# Pairing a minibinder with a strand of bacterial dUTPase

An exposed β-strand poses a double chemical problem. Its backbone offers hydrogen bonds only to a precisely aligned partner, while the side chains around it, here a mix of acidic and hydrophobic groups, each call for different neighbours. The site belongs to a bacterial deoxyuridine 5'-triphosphate nucleotidohydrolase (dUTPase), and the binder is a 78-residue miniprotein. All structures and effects on binding described here are computed, not measured.

Target sequence: MSEMRVKIHAMRGAQLPDKASEGAAGYDVRALLPPDTEIVLEPGDRFAVPTGLYFSIPKGYFITVRPRSGLAIRDGVTLVNSPGTIDSDYRGELKVLVINLGQKAVTIRSQDRIAQLLLERETPFQWEETPLENLDPTQRGAGGFGSTGLA

Starting binder sequence: MIRLKVRETERELKDGTIYKRIEAKVGPDDDNYVKLVVEYWKKKDGTVDVAINILEQKGYVAEKDLIPVIDFFLSLLR

A model of the two together, with the target as the first chain:
Amino acid sequence: MSEMRVKIHAMRGAQLPDKASEGAAGYDVRALLPPDTEIVLEPGDRFAVPTGLYFSIPKGYFITVRPRSGLAIRDGVTLVNSPGTIDSDYRGELKVLVINLGQKAVTIRSQDRIAQLLLERETPFQWEETPLENLDPTQRGAGGFGSTGLA
Amino acid sequence: MIRLKVRETERELKDGTIYKRIEAKVGPDDDNYVKLVVEYWKKKDGTVDVAINILEQKGYVAEKDLIPVIDFFLSLLR
Repeated sequence: MSEMRVKIHAMRGAQLPDKASEGAAGYDVRALLPPDTEIVLEPGDRFAVPTGLYFSIPKGYFITVRPRSGLAIRDGVTLVNSPGTIDSDYRGELKVLVINLGQKAVTIRSQDRIAQLLLERETPFQWEETPLENLDPTQRGAGGFGSTGLA
Repeated sequence: MIRLKVRETERELKDGTIYKRIEAKVGPDDDNYVKLVVEYWKKKDGTVDVAINILEQKGYVAEKDLIPVIDFFLSLLR
């Protein structure tokens, strides 16, 4: 039996996503920009950064696009739509919606790792509309934000 | 090295048209730059209108620096 395969096309100059380490769950994706070109994001600005990558994701799966923790803590860089979702019927170029939430201008160069991708399996379900009083009880109840205990 | 200061926004108009605006500033310094905006309207019937304007220019930007930026701008529409 074959492992899951996802068809991918990389434009000239693009690199296939790769794992940062053998144990990594995600594959790093890189920016694809013109030669000798870098983009600059001022604080608060966003841009859909091209990657030169196109996918055929099998039905029943989707890819999530997630920020890299190093960029988040060091530079305040995240994704506008984190996690982004690439549905199985999308055939357009992957563009990463980068936003600078830091306090300094951030530079993105071609081939910089700007996000990570995870392949995820859909879980089919149906909504069962239920009166509030008929929801299954839990210890948390209506509590949120860590209400069931402290560390 | 060409530094593009970029900002992108997008919104859906009442008739379902998707409007996108990309601002880009290119140039070696604060005394030599071109500030561009590209506007994109994708209508429900699949037609796409594009406007490209120079918002501001100061000094000069060499052809070798500007042409690749125009190409990049256009590639973002594909």

In the starting model, the binder's first strand runs along target residues D36 to A48, and its helix lies against target P34, F47 and P50. Each design is compared with the parent sequence, meaning the best one so far, which is initially the starting binder.

## The N-terminal end of the strand

The first design is M1V+L4H. In the parent, binder M1 rests against target D36, T37 and E38. Binder L4 touches target T37 and I39 while its backbone pairs with E38 and V40. Predicted affinity falls sharply, and no reliable bound arrangement emerges. A polar histidine may be a poor neighbour for I39, but its effect cannot be separated from that of M1V.

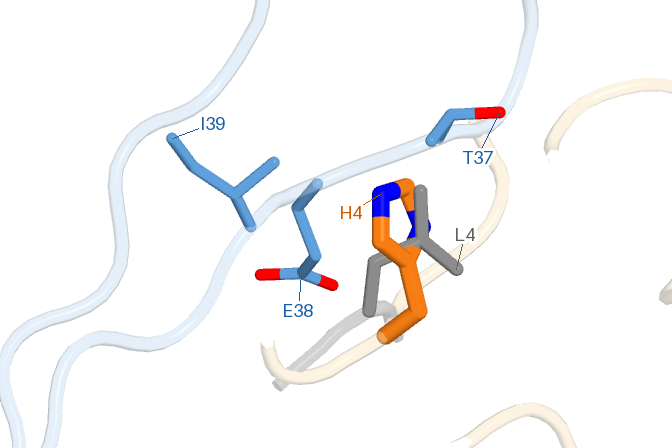
L4H overlaid on the parent's pose, with the old side chain in gray, the new one in orange, and target T37, E38 and I39 in blue. The close-ups each come from a single predicted structure, whose polar contacts are dashed; the description keeps to bonds found in a majority of the models.

I2N changes a residue that meets the target only through backbone hydrogen bonds, to D36 and E38. The mutation is predicted to destabilize the complex greatly, and the binder's placement becomes uncertain. Asparagine has the same backbone groups, so the cause is probably indirect: β-branched, hydrophobic isoleucine favors an extended strand and may help hold this one in position.

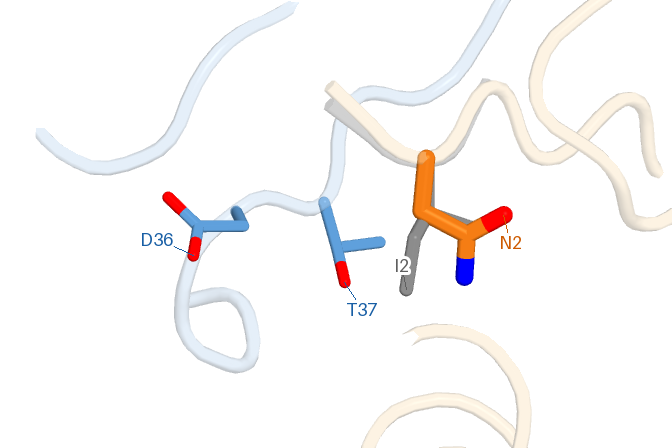
I2N beside target D36 and T37.

## The surface around target F47 and D45

F72H alters the binder's helix, where phenylalanine sits among target L33, P34, F47 and P50. Predicted affinity decreases steeply. The model finds no dependable pose from which to read new contacts. Histidine keeps a flat ring, but it is smaller and more polar, and these nonpolar side chains probably cannot replace the hydrogen bonds it makes with water.

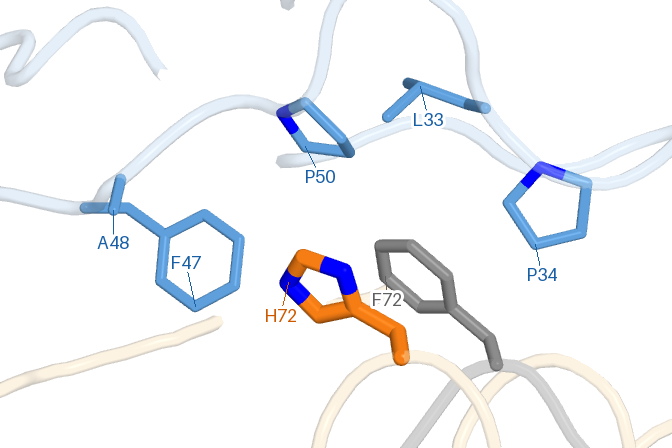
F72H among target L33, P34, F47, A48 and P50.

R7P replaces an arginine that lies against target D45 and forms a salt bridge with it. The result is a large fall in predicted affinity, with no well-defined complex. Proline removes the positive charge, lacks a backbone NH and fits poorly within a regular strand, so the disruption may extend to neighbouring residues.

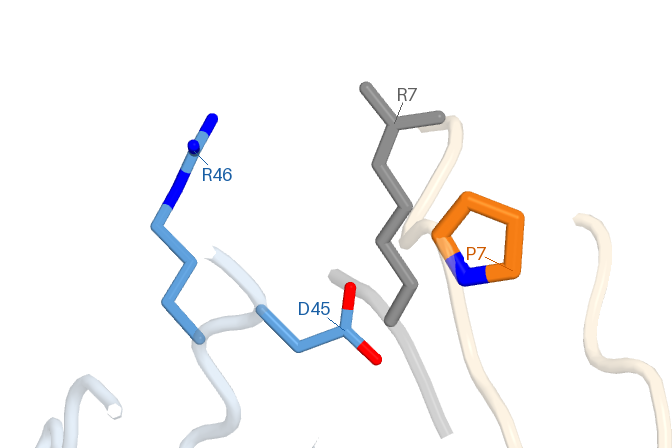
R7P next to target D45 and R46.

## Along the paired strands

L4I+E8Q changes two points on the strand. Binder L4 contacts target T37 and I39, while binder E8 pairs with the backbone of target R46, leans on F47 and hydrogen-bonds to the backbone of A48. Predicted affinity rises substantially, and this design becomes the parent sequence.

Both new residues keep their predecessors' contacts. Elsewhere, binder K5 now touches target V40 and binder L76 rests against target K95, while binder F72 loses touch with target L33. Isoleucine may steady the strand, and glutamine removes a negative charge near a largely acidic site. Either mutation, or both, could account for the gain.

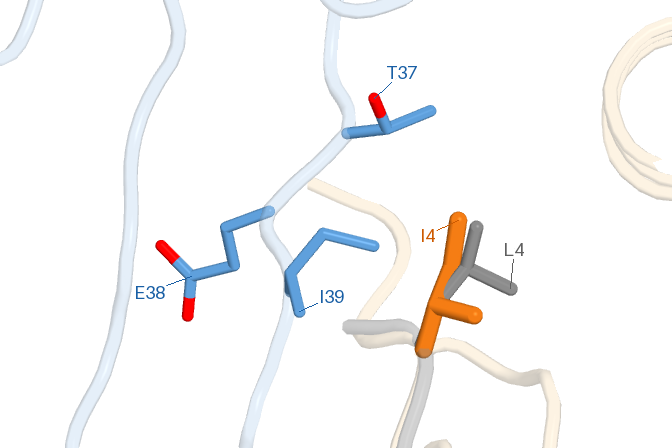
L4I opposite target T37, E38 and I39.

M1N+R7Y replaces the methionine lying across target D36, T37 and E38, along with the arginine beside target D45. Predicted affinity decreases. N1 reaches only D36, and Y7 has no lasting contact with the target. Binder V6 and Q8 lose their backbone pairing with target V40 and R46, and Q8 also leaves F47, although binder F72 regains target L33. The strand appears to loosen, and either mutation could be responsible.

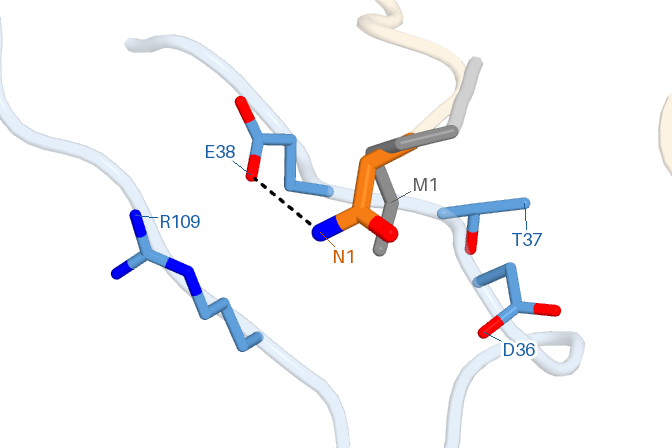
M1N with target D36, T37, E38 and R109.

I2K puts a positive charge on the residue whose backbone pairs with acidic target D36 and E38. Predicted affinity falls by a wide margin. The pairing survives and binder R3 gains a hydrogen bond to target T107, but binder I4 loses contact with target I39. Lysine forms no salt bridge, so nearby opposite charges are no guarantee of one. As with asparagine, the likely cost is the loss of isoleucine's support for the strand.

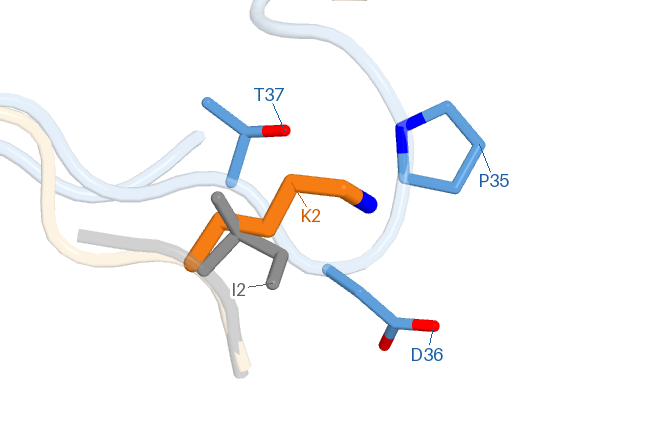
I2K near target P35, D36 and T37.

## The hydrophobic patch and its borders

L76F enlarges a helix residue that touches target F47, P50 and K95, and whose backbone hydrogen-bonds to K95. The change is predicted to destabilize the complex. F76 keeps those neighbours and adds target A48, but the hydrogen bond disappears. Binder I22 and F73 also meet target F47, and binder F72 meets target L33. Extra contact need not mean a better fit: the bulky ring may shift the end of the helix out of hydrogen-bonding position.

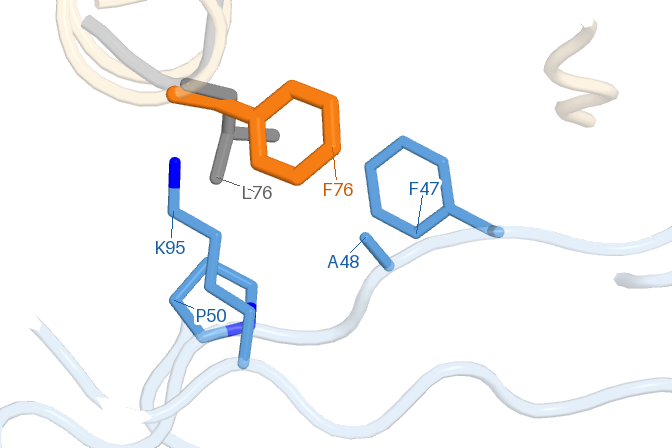
L76F against target F47, A48, P50 and K95.

In V6I+K58P, the original valine contacts target I39 and F47 and pairs with the V40 backbone, whereas K58, in the binder's fourth strand, has no persistent target partner. A large decrease in predicted affinity follows. I6 keeps the valine's contacts, P58 stays out of the interface, and binder L76 no longer rests on target K95. These small differences do not explain the result. Proline may disturb the binder's own sheet, or isoleucine may crowd the interface.

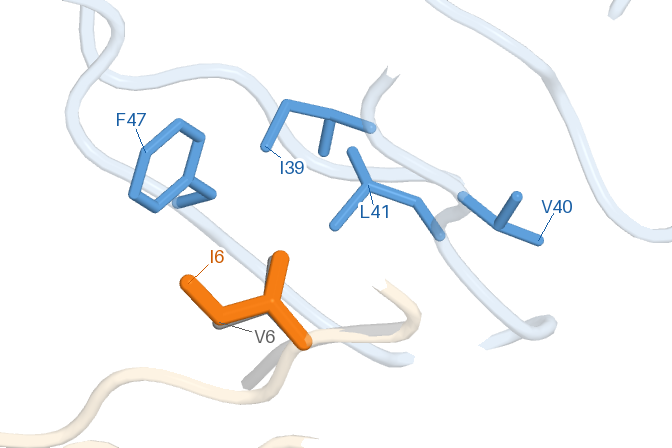
V6I facing target I39, V40, L41 and F47.

R3Q+I4V shortens two adjacent binder residues: R3, which lies against target E38, and I4, which touches target T37 and I39. Predicted affinity falls. Q3 stays against E38 and hydrogen-bonds to it, while V4 keeps the backbone pairing and I39 but no longer reaches T37. The cost may come from that reduced reach, from losing a positive charge beside a glutamate, or from both.

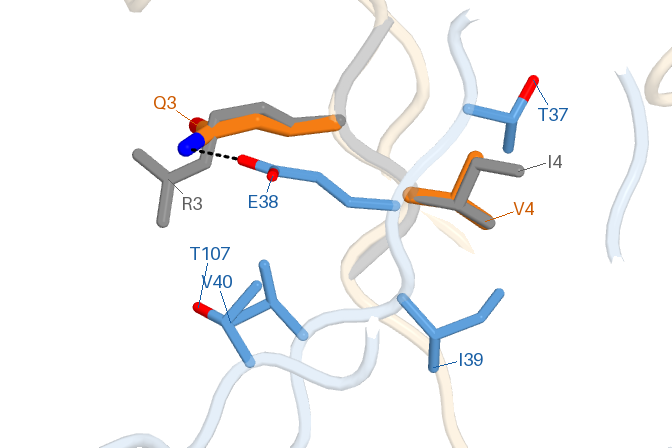
R3Q+I4V with target T37, E38, I39, V40 and T107.

F72V trades the ring that covers target P34, F47 and P50 in this parent for a small branched side chain. It is predicted to destabilize the complex severely. V72 touches only P34. Binder I22 and F73 gain contact with F47, and binder P68 with P34, without making up the difference. Taken with F72H, this suggests that the position needs both size and nonpolar character.

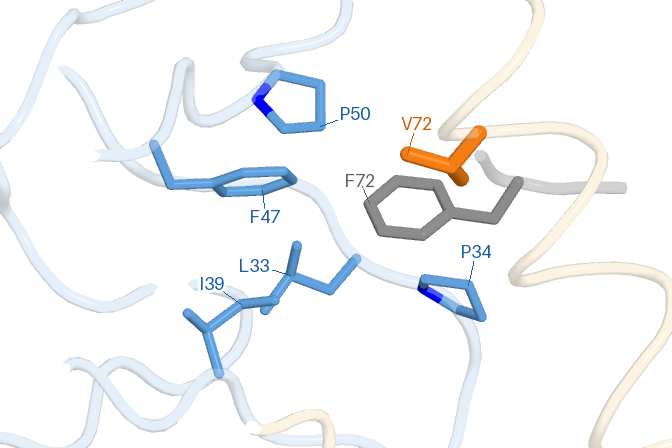
F72V amid target L33, P34, I39, F47 and P50.

## Strand side chains facing target D36 to A48

M1L+R3K makes two conservative exchanges, at the methionine spanning target D36, T37 and E38 and at the arginine beside E38. Predicted affinity is essentially unchanged, and the parent sequence is retained. L1 and K3 reproduce the earlier contacts. A sizeable nonpolar residue at position 1 and a long cation at position 3 seem sufficient, at least in combination.

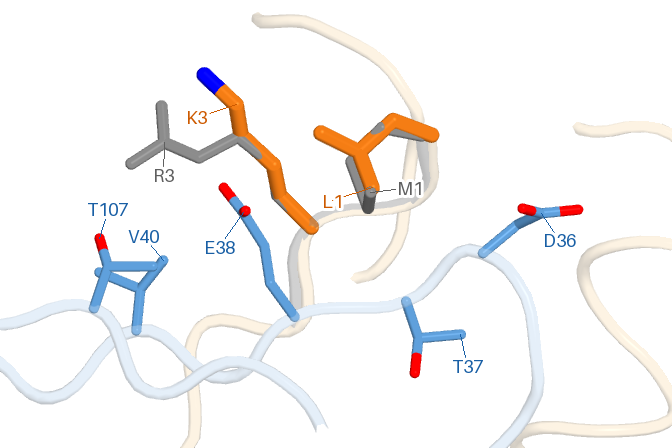
M1L+R3K alongside target D36, T37, E38, V40 and T107.

I2Q places a neutral, polar side chain where isoleucine pairs with the backbone of target D36 and E38. Predicted affinity decreases. The pairing holds, and contacts appear from binder R3, Q8 and I22 to target T107, A48 and F47, respectively. As in I2K, however, binder I4 parts from target I39. This repeated loss suggests that I2 helps seat its neighbour along the strand.

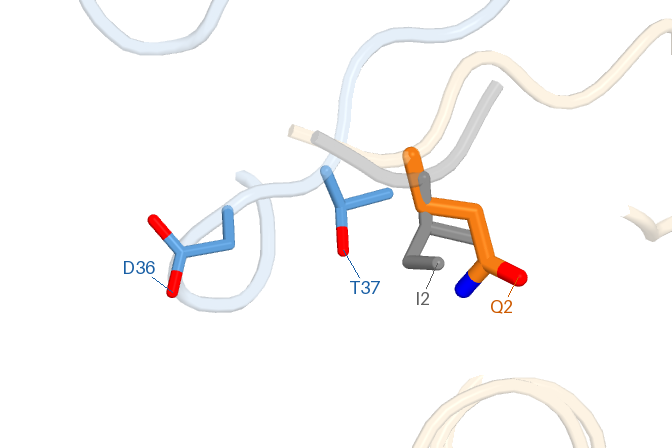
I2Q close to target D36 and T37.

M1H+I4K brings polar side chains to position 1, which contacts target D36 through E38, and position 4, which contacts target T37 and I39. Predicted affinity falls steeply, and the binder cannot be placed with confidence. Burying a lysine charge against I39 is a plausible cause, although H1 may contribute.

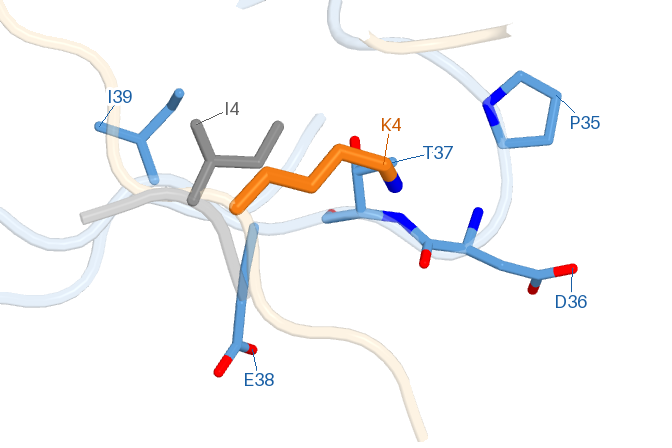
I4K superimposed on the parent's pose, with target P35, D36, T37, E38 and I39.

V6W+Q8M changes two binder residues that touch target F47. V6 also contacts target I39 and pairs with V40, while Q8 hydrogen-bonds to the backbone at target R46 and A48. Together the mutations are predicted to destabilize the complex strongly, leaving no trustworthy pose. Tryptophan may be too large to let the strands meet, and methionine gives up glutamine's polar amide. Neither is tested alone.

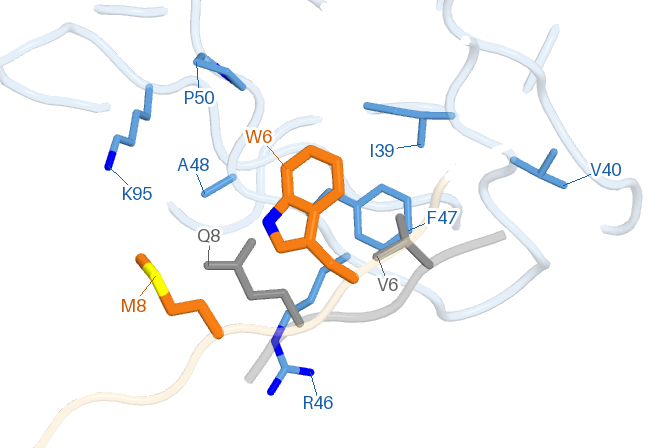
V6W+Q8M with target I39, V40, R46, F47, A48, P50 and K95.

I4R+R7Y replaces the isoleucine against target T37 and I39 and the arginine against target D45. Predicted affinity decreases greatly, and the bound geometry is unresolved. Histidine, lysine and arginine at position 4 have now all accompanied large losses, which fits a preference for a nonpolar partner to I39. Each came with a second mutation, so this remains an inference.

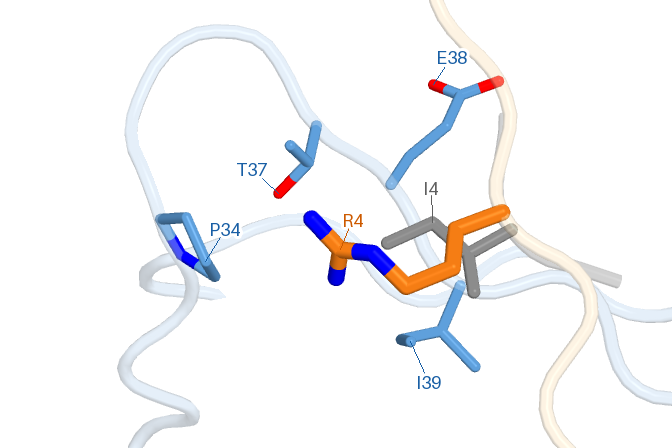
I4R mapped onto the parent's pose, beside target P34, T37, E38 and I39.

## The helix end near target K95

L76V shortens the helix residue that contacts target F47, P50 and K95. Predicted affinity increases, and the mutation is carried into the parent sequence. V76 no longer leans on K95, but it keeps its backbone hydrogen bond to that residue and its contacts with F47 and P50.

Binder I22 and F73 gain contact with target F47, and binder F72 with target L33. Those same gains appear with L76F, so they cannot explain the improvement alone. A compact valine may allow this closer packing while preserving the hydrogen bond that phenylalanine loses.

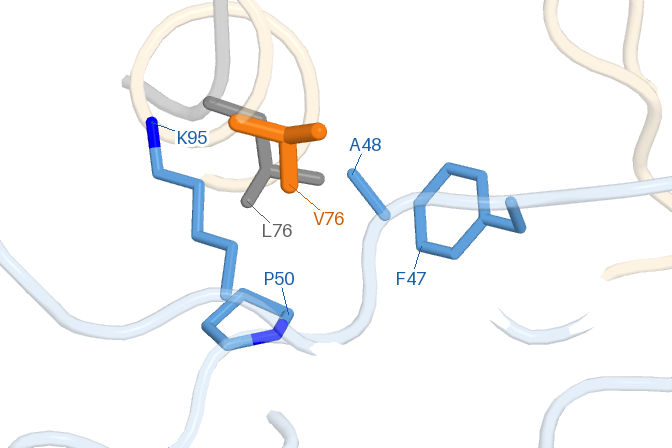
L76V against target F47, A48, P50 and K95.

R78N changes the binder's C-terminal residue, which only grazes target K95. Predicted affinity stays about level, and the mutation is not kept. N78 is just as peripheral, which probably explains why removing a positive charge here matters so little.

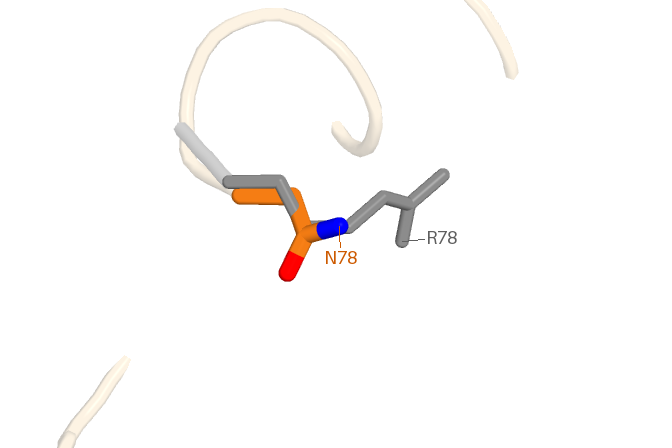
R78N, with no target residue near enough to be drawn.

I2A+S75Q alters two binder residues that engage the target through their backbones, I2 with D36 and E38, and S75 with K95. Predicted affinity falls sharply. A2 and Q75 retain these hydrogen bonds, so the contacts offer no explanation. The other position 2 designs make the loss of isoleucine a reasonable suspect, but an effect of S75Q cannot be excluded.

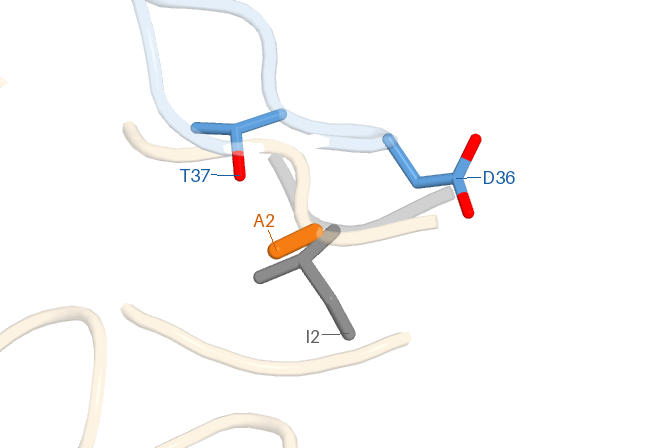
I2A adjacent to target D36 and T37.

## The interface as a whole

The best design in the series carries L4I+E8Q+L76V. Its predicted affinity is much higher than that of the starting binder, and its interface is modelled with confidence.

Final binder sequence: MIRIKVRQTERELKDGTIYKRIEAKVGPDDDNYVKLVVEYWKKKDGTVDVAINILEQKGYVAEKDLIPVIDFFLSVLR

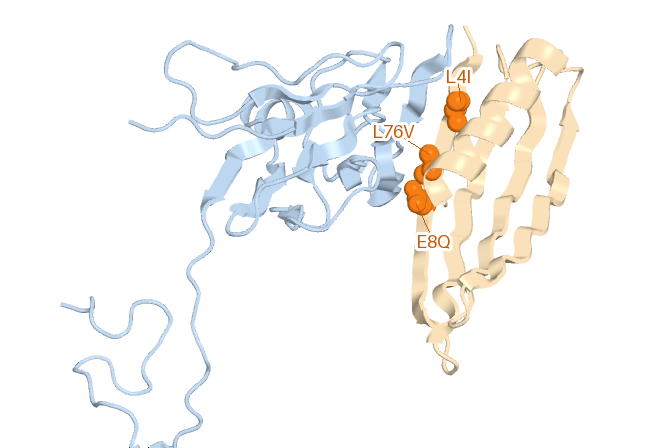
The whole complex, with the target in pale blue, the binder in pale orange, and the side chains changed by L4I+E8Q+L76V as orange spheres.

The predictions favor a regular binder strand whose positions 2, 4, 6 and 8 pair with the backbone of target D36, E38, V40 and R46. Isoleucine is preferred at position 2, even though its side chain makes no direct contact. The best designs have isoleucine at 4 against target T37 and I39, a compact valine at 6, and a neutral glutamine at 8, though the evidence at these positions comes from paired mutations. A nonpolar residue at 1 covers target D36 to E38, and positive side chains at 3, 5 and 7 complement target E38, E42 and D45.

On the helix, the predictions favor a large nonpolar ring at 72, spanning the target patch of L33, P34, I39, F47 and P50, with binder I22 and F73 helping to enclose F47. They also favor a small hydrophobic residue at 76, with the backbone at 75 and 76 free to hydrogen-bond to target K95. They argue against polar or charged side chains at 2 and 4, proline within the strands, bulky aromatics at 6 and 76, and a smaller or more polar residue at 72.